Interviewer: The target is an FeS cluster biogenesis domain-containing protein from the Parcubacteria group.

Target sequence: MTFFVADDAFDYIVEARNNAGKQHCDYMRVYIREDVKSCCGPAYGFEFAEYSEPQDYYLPFEKRGVGILRVLIDPKWKDILNNVEIVLVDMPMVPMGKGLKIKNPNVRSKCACGN

Starting nanobody, numbered sequentially like the target: DVQLVESGGGLVQAGGSLRVSCAASGRTSSIDLVGWFRQAPGKEREFVAAIYLAVGTTYYADSVKGRFTISRDSAKNTVYLQMNSLKPEDTAVYYCAAWRSIPVLDDNGLDSNSYWGQGTQVTVSS

The two are predicted to dock like this:
């Protein structure tokens, strides 16, 4: 299983973990939200986590002088989240004006129901 | 999973003050970031203010800096927006939003990992 984190997205995630007071959380769980219905492909979730499950896919990332991120993915999302890249983007509609975007090569169709 | 309910909206004269609240319920322990947005009739929703709940780091849109203050009461799972020196341009529906960690867009550029309240109307007259 392959997963990518852009260099500036890494820095942003570490800062967000610090601002969330979760420096003790070694893990970042990436998942598909099941509590929402999306007409435009998957709805993604991010959650800082202290613990892993034995069956989790484990993907370590490290940047010297910045920190460590350990991505966890539930096997049921293995195929849909394979080869995903997390990038930092400008998001003027959210706090701080920046956020993450999930670039997912497994999702082809563009949204027809929302402009 | 998480429900957000805004309250405290109303009618106020220009130069006045108003405080709106956002109460969270459900699985709130992993909510890390809460913010306020607003939408005036015929305009796009815009960012107002946000706070990281644990550390207390705050963010403000330029249009509200020095007039609005975001704060939280962790014991009540509630975030407040104190709005002072109100102007007619502040008239809008004010929405509360929350994230478990970080704002995320999907492949189509749509907000993917947020929770939203129903909104509360703020009207600033004259």
């Amino acid at each position: 299983m392959t997963f990518f984190v852009a260099d500036d997205a890494f820095d942003y995630i570490v800062e967000a973990r610090n601002n969330a007071g979760k420096q003790h959380c070694d893990y970042m769980r990436v998942y598909i939200r099941e509590d929402v219905k999306s007409c435009c492909g998957p709805a993604y979730g991010f959650e800082f986590a202290e613990y892993s499950e034995p069956q989790d896919y484990y993907l370590p990332f490290e940047k010297r002088g910045v920190g460590i991120l350990r991505v966890l993915i539930d096997p049921k999302w293995k195929d849909i989240l394979n080869n995903v890249e997390i990038v930092l983007v400008d998001m003027p509609m959210v706090p701080m004006g920046k956020g993450l975007k999930i670039k997912n090569p497994n999702v082809r169709s563009k949204c027809a129901c929302g402009n | 999973d998480v429900q957000l309910v805004e309250s405290g909206g109303g009618l106020v004269q220009a130069g006045g003050s108003l405080r709106v609240s956002c109460a969270a319920s459900g699985r709130t322990s992993s909510i890390d970031l809460v913010g306020w947005f607003r939408q005036a009739p015929g305009k796009e929703r815009e960012f107002v203010a946000a706070i990281y709940l644990a550390v207390g780091t705050t963010y403000y849109a330029d249009s509200v800096k020095g007039r609005f203050t975001i704060s939280r009461d962790s014991a009540k799972n509630t975030v407040y927006l104190q709005m002072n020196s109100l102007k007619p341009e502040d008239t809008a529906v004010y929405y509360c939003a929350a994230w478990r960690s970080i704002p995320v867009l999907d492949d189509n550029g749509l907000d993917s990992n947020s929770y939203w309240g129903q909104g509360t109307q703020v009207t600033v007259s004259s």

All structures and outcomes here are computed predictions, not measurements. What happens to binding in the D32I/I102L variant?

Designer: It likely goes up, making this the best design so far. In CDR1, Ile32 keeps touching target Ala20 but gives up aspartate's salt bridge to Lys22. In CDR3, Leu102 stays against target Ile13, Phe48 and Leu100 while leaving Tyr12 and Ala16. Both sites lose contacts, so new packing elsewhere, on target Asn19, Met93 and Val94, may explain the gain.

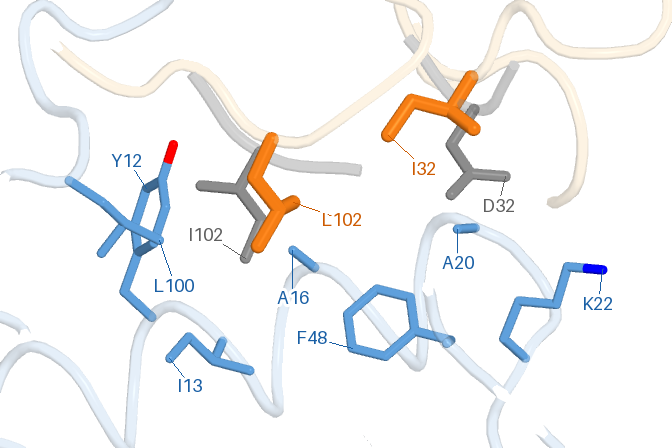
I102L and D32I near target Ala20, Lys22, Phe48 and Leu100, with old side chains gray, new ones orange and target residues blue. Throughout, dashed lines are the polar contacts of just the one model drawn; the text follows the consensus of the predictions, so the two can differ.

Interviewer: How would V55G/L105A change the interaction with the target?

Designer: It is predicted to weaken it. In CDR2, glycine nearly loses the contact Val55 makes with target Asn19. In CDR3, Ala105 still touches target Met91 and keeps its backbone hydrogen bond to Leu100. Both edits remove nonpolar bulk, which plausibly loosens the fit.

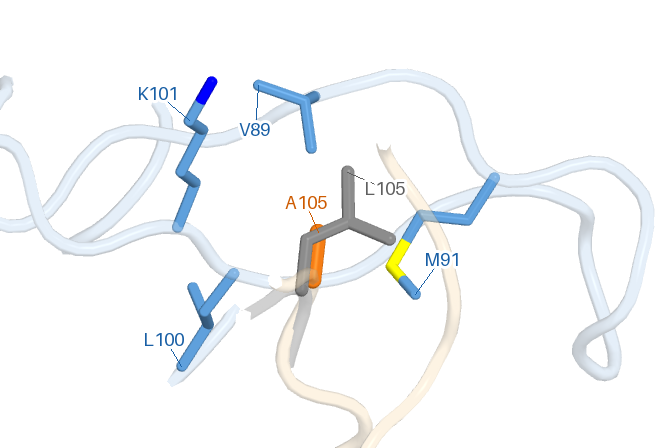
L105A beside target Val89, Met91 and Leu100.

Interviewer: Does S101D/D107S hurt binding?

Designer: No, predicted binding is essentially unchanged. In CDR3, Asp101 trades serine's hydrogen bond to the target's Phe46 backbone for one to Tyr31. Ser107 bonds to target Pro42 and Tyr44, which aspartate only grazes. These bonds bring no net gain, so neither edit stays.

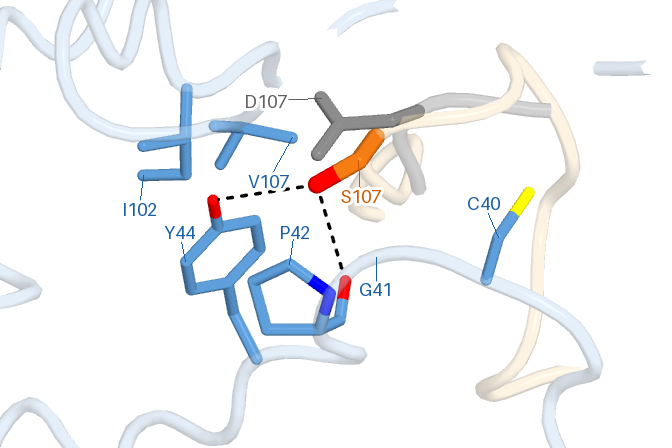
D107S near target Gly41, Pro42 and Tyr44.

Interviewer: With L105M/N108S, would you call the binder stronger or weaker?

Designer: Neither; it is predicted to be comparable. Met105 adds target Val89 to leucine's contacts, while Ser108, also in CDR3, loses asparagine's hydrogen bonds to target Ser38 and Cys40. The effects may cancel, and the pair is dropped.

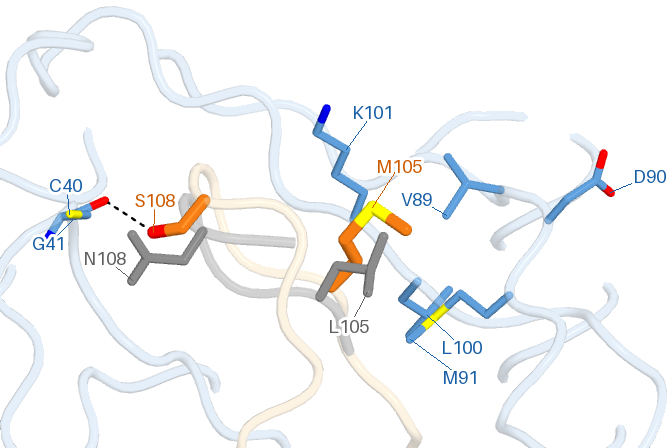
L105M and N108S near target Cys40, Val89 and Met91.

Interviewer: What happens to binding with V55P/S112G?

Designer: It likely falls sharply. Pro55 touches target Ala20 as well as Asn19, but binder Ala54 and Thr57 lose their contacts with that helix. In CDR3, Gly112 retains serine's backbone bond to target Arg33. I suspect proline's rigid ring distorts CDR2.

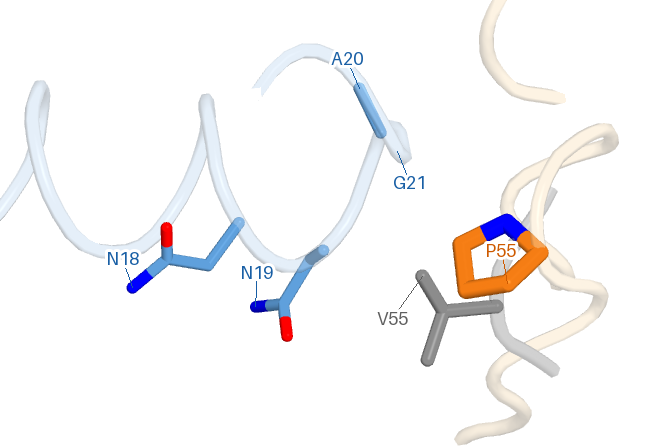
V55P beside target Asn19 and Ala20.

Interviewer: How would D106N/S112G change the interaction?

Designer: It likely wouldn't, so neither edit is kept. In CDR3, Asn106 settles against target Ala43, which aspartate merely brushes, and Gly112 again holds Arg33 through its backbone. Glycine's tolerance here points to proline as the previous variant's problem.

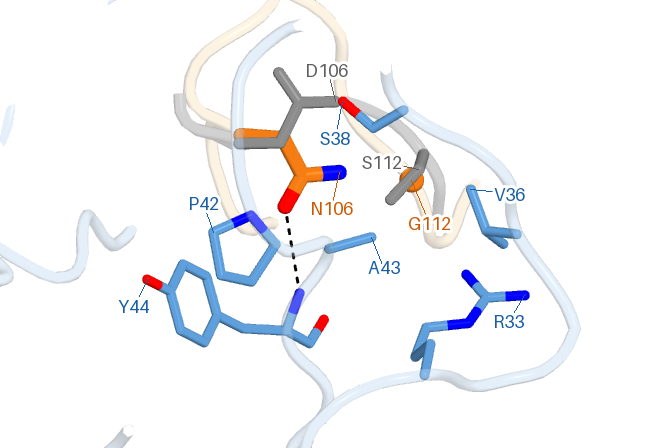
D106N and S112G near target Arg33 and Ala43.

Interviewer: Does Y59D/D106L hurt binding?

Designer: Yes, the prediction worsens. In CDR2, Asp59 still touches target Met96 but lacks tyrosine's hydrogen bond to Asn19. Leu106 only skims target Ser38 and Pro42. A charge beside methionine and a leucine with little to bury could both be costly.

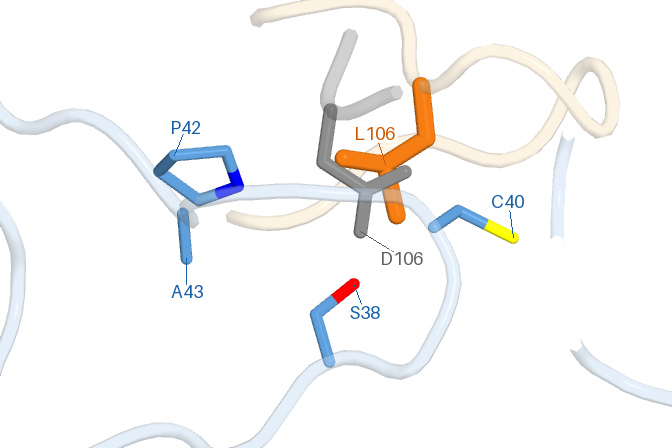
D106L near target Ser38 and Pro42.

Interviewer: Would D106N/N108D give a stronger or weaker binder?

Designer: Stronger, by prediction, and it becomes the best design so far. Asn106 rests on target Ala43 and bonds to the Tyr44 backbone. Asp108 keeps the Ser38 hydrogen bond and Cys40 packing, though not the Cys40 backbone bond. Between them, binder Asp107 gains a salt bridge to target Lys101. D106N brings no gain alongside S112G, so moving the charge along the loop may be what matters.

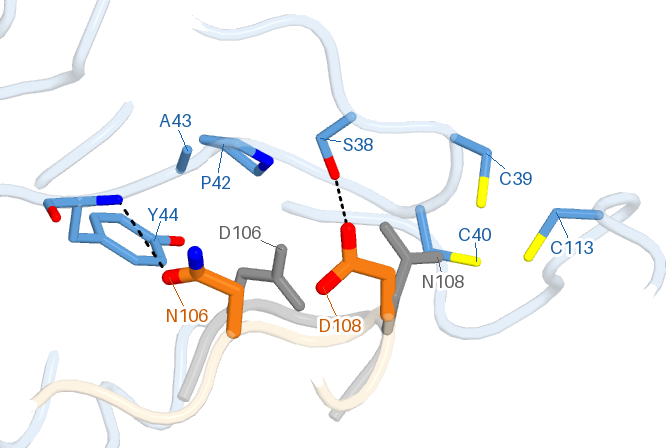
N108D and D106N near target Ser38, Cys40, Ala43 and Tyr44.

Interviewer: What happens to binding with Y52R/V104P?

Designer: It likely drops steeply, and no reliable bound arrangement emerges. Before the edits, Tyr52 in CDR2 lies on target Asn19, and Val104 in CDR3 on Tyr44 and Phe46. Arginine replaces a ring with a flexible charge, and proline constrains the backbone; either could be responsible.

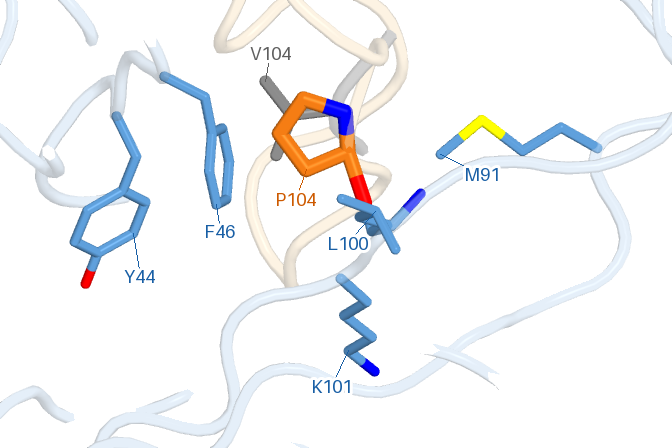
V104P with target Tyr44 and Phe46.

Interviewer: How would L33M/L102I change the interaction?

Designer: It likely wouldn't, and the best design so far stands. In CDR1, Met33 touches target Pro95 just as leucine does. Ile102 adds target Tyr12, Ile13 and Ala16 to Phe48 and Leu100, without overall benefit. That hydrophobic patch seems to accept either isomer.

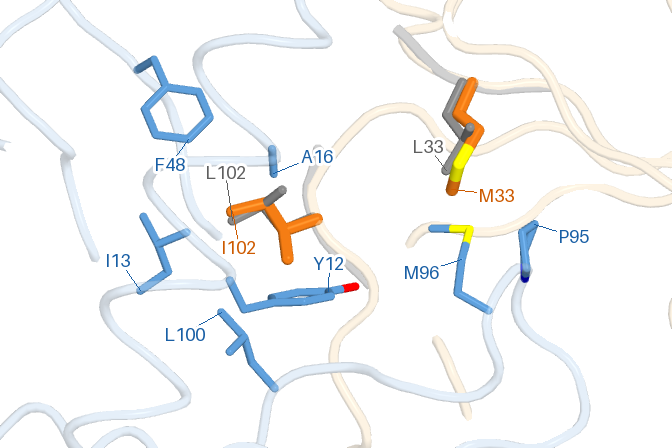
L102I and L33M near target Ile13, Phe48, Pro95 and Leu100.

Interviewer: Does L102Q/D107V hurt binding?

Designer: Yes, it is predicted to, and the binder shifts position. Gln102 leaves target Phe48 and Leu100 for Phe46. Val107 gives up Cys40 and the Lys101 salt bridge, meeting target Met91 and the Leu100 backbone instead. A polar amide probably suits the hydrophobic patch poorly, though the lost charge may matter too.

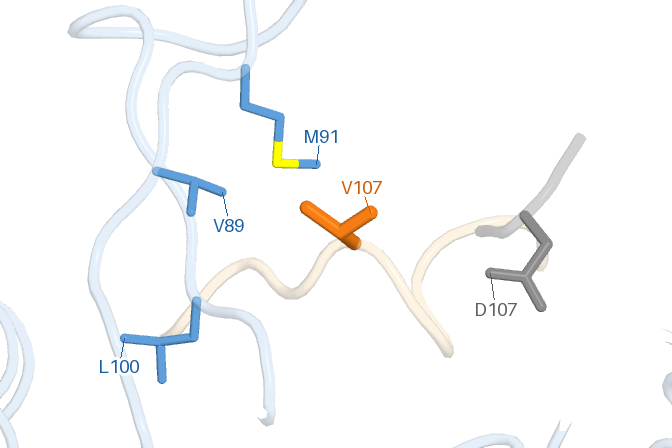
D107V near target Met91 and Leu100, with the old binder laid onto the new pose.

Interviewer: Would Y52D/D111N make a stronger or weaker binder?

Designer: Much weaker, in the prediction, which cannot place the binder with confidence. The edits remove Tyr52's ring from target Asn19 and neutralize Asp111, a CDR3 residue touching target Met91. This is another large loss with a charge at 52, though again it isn't isolated.

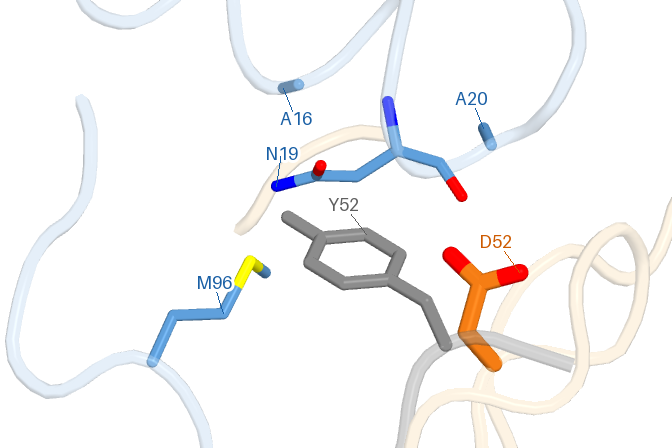
Y52D with target Ala16, Asn19 and Ala20.

Interviewer: What happens to binding with Y52L/V55F?

Designer: It likely goes far down. Leu52 hardly reaches target Asn19, while Phe55 keeps valine's Asn19 contact and adds Gly21. Binder Thr57 loses its hydrogen bond to Asn19. A ring at 55 apparently cannot replace one at 52, and may itself disturb the loop.

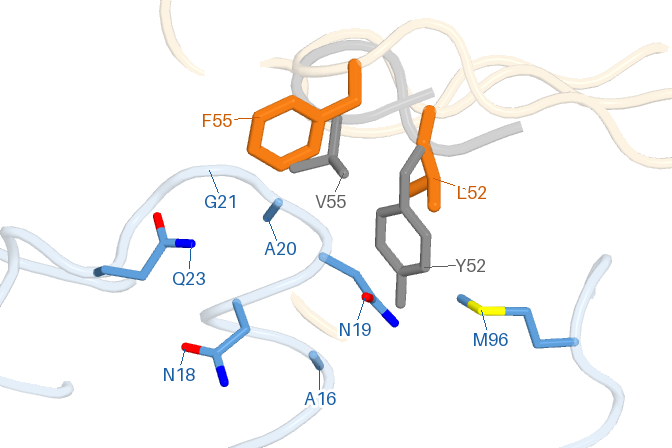
V55F and Y52L near target Asn19 and Gly21.

Interviewer: How would V55K/L105W change the interaction?

Designer: It is expected to weaken it. Lys55 adds contact with target Asn18 and a backbone bond to Asn19. Trp105 keeps leucine's target partners, Val89, Met91 and Leu100, but binder Pro103 loses Met91 and Asp107 loses its salt bridge. The bulky indole may displace its neighbors.

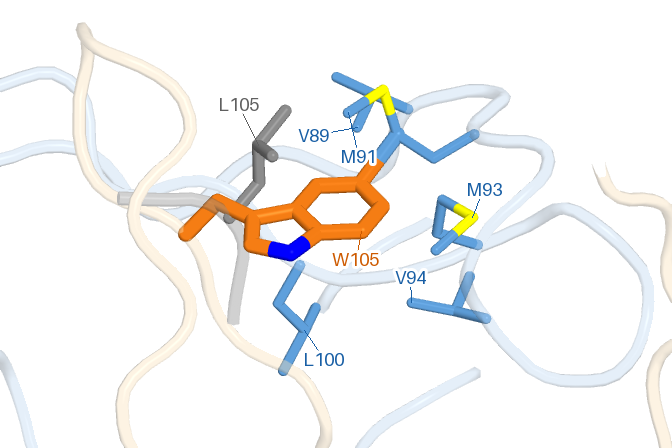
L105W beside target Val89, Met91 and Leu100.

Interviewer: Does Y52W/S112I hurt binding?

Designer: No, predicted binding barely moves, so neither edit is adopted. Trp52 extends from target Asn19 onto Ala16 and Ala20. Ile112 keeps the Arg33 backbone bond but swaps target Val36 for Ala43, and binder Asn106 loses both Ala43 and Tyr44. That loss may offset the larger ring's coverage.

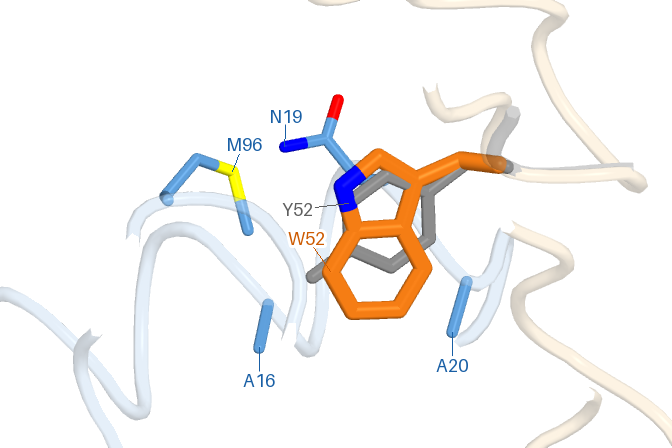
Y52W against target Ala16, Asn19 and Ala20.

Interviewer: Would D108E/N113D give a stronger or weaker binder?

Designer: Weaker, as predicted. Glu108 still touches target Cys40 but loses the Ser38 hydrogen bond, perhaps because it is too long. In CDR3, Asp113 turns asparagine's hydrogen bond with target Arg33 into a salt bridge, but binder Ser101, Leu105 and Asn106 each lose a contact.

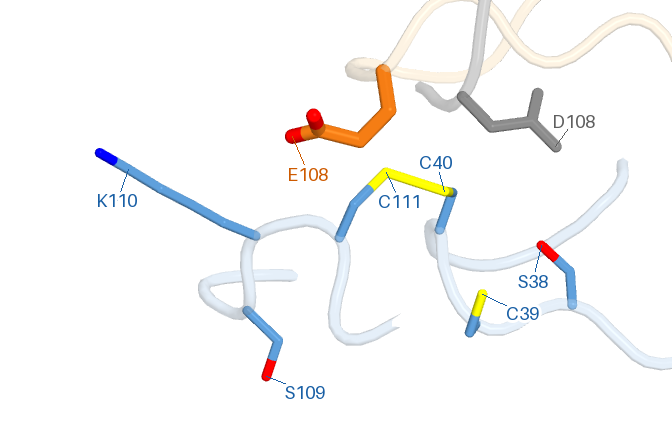
D108E near target Ser38 and Cys40.

Interviewer: What happens to binding with S101W/Y115W?

Designer: It likely goes down. Trp101 lies against target Glu47 and forfeits serine's bond to the Phe46 backbone. At the end of CDR3, Tyr115 only brushes target Arg33, and tryptophan finds no lasting contact. The added bulk seems a poor exchange for that bond.

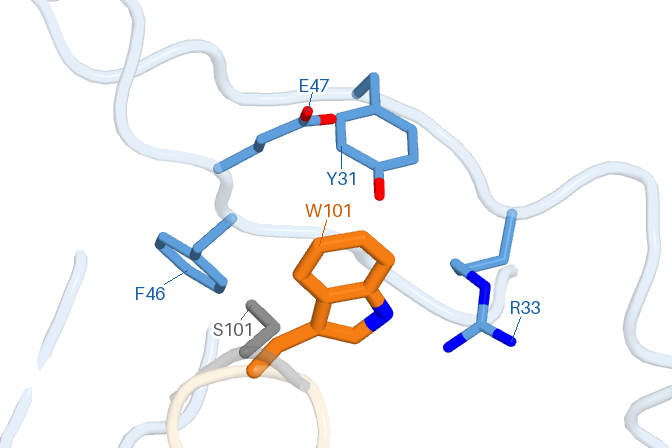
S101W near target Phe46 and Glu47.

Interviewer: How would Y52W/S101E change the interaction?

Designer: It is predicted to strengthen it, and both edits are kept. Trp52 spreads beyond target Asn19 to Ala16, Ala20 and Met96. Glu101 retains the Phe46 backbone bond, adds one to target Tyr31 and packs against both, despite the like charge of nearby Glu47. Its length may allow both bonds, where serine and aspartate each make one. Neither edit is isolated, so they share the credit.

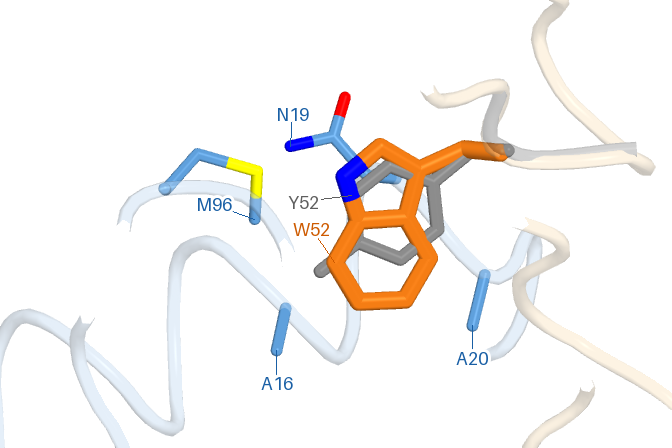
Y52W against target Ala16, Asn19, Ala20 and Met96.

Interviewer: Which design comes out best overall?

Designer: That one, carrying D32I/Y52W/S101E/I102L/D106N/N108D. It is predicted to bind far better than the start, with a confidently modelled interface.

Final sequence: DVQLVESGGGLVQAGGSLRVSCAASGRTSSIILVGWFRQAPGKEREFVAAIWLAVGTTYYADSVKGRFTISRDSAKNTVYLQMNSLKPEDTAVYYCAAWRELPVLNDDGLDSNSYWGQGTQVTVSS

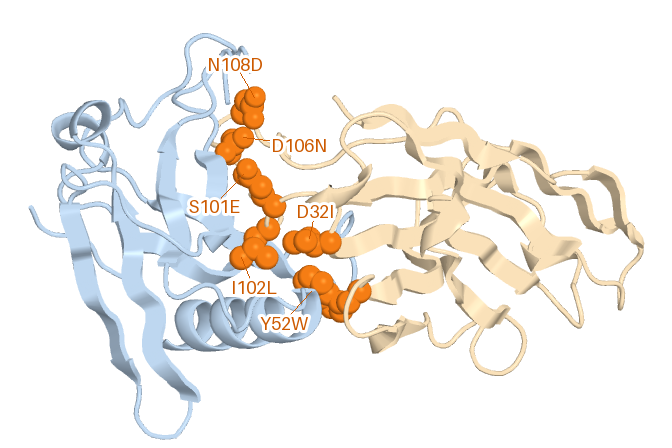
The final complex, target pale blue and binder pale orange, with side chains that differ from the start as orange spheres.

Interviewer: What does this target want from a binder?

Designer: The predictions favor a hydrophobic CDR3 stretch: leucine or isoleucine at 102 against target Phe48 and Leu100, Pro103 and Val104 beside it, and leucine or methionine at 105 against Met91. Binder Phe37, Phe47 and Trp99 cover the target loop around Pro95. In CDR2, they favor a large aromatic at 52 and valine at 55, against the helix bearing target Asn19.

Around that core, they favor polar side chains of suitable reach: Glu101 for target Tyr31 and Phe46, Asn106 for Tyr44, Asp107 for Lys101 and Asp108 for Ser38. Binder position 112 bonds through its backbone and appears tolerant.

Since the edits come in pairs, the cautions are inferences: avoid losing the ring at 52, proline at 55 or 104, glutamine at 102, tryptophan at 101, alanine or tryptophan at 105, and a longer acid at 108. Extra contacts at one position often bring no predicted gain when neighboring residues lose theirs.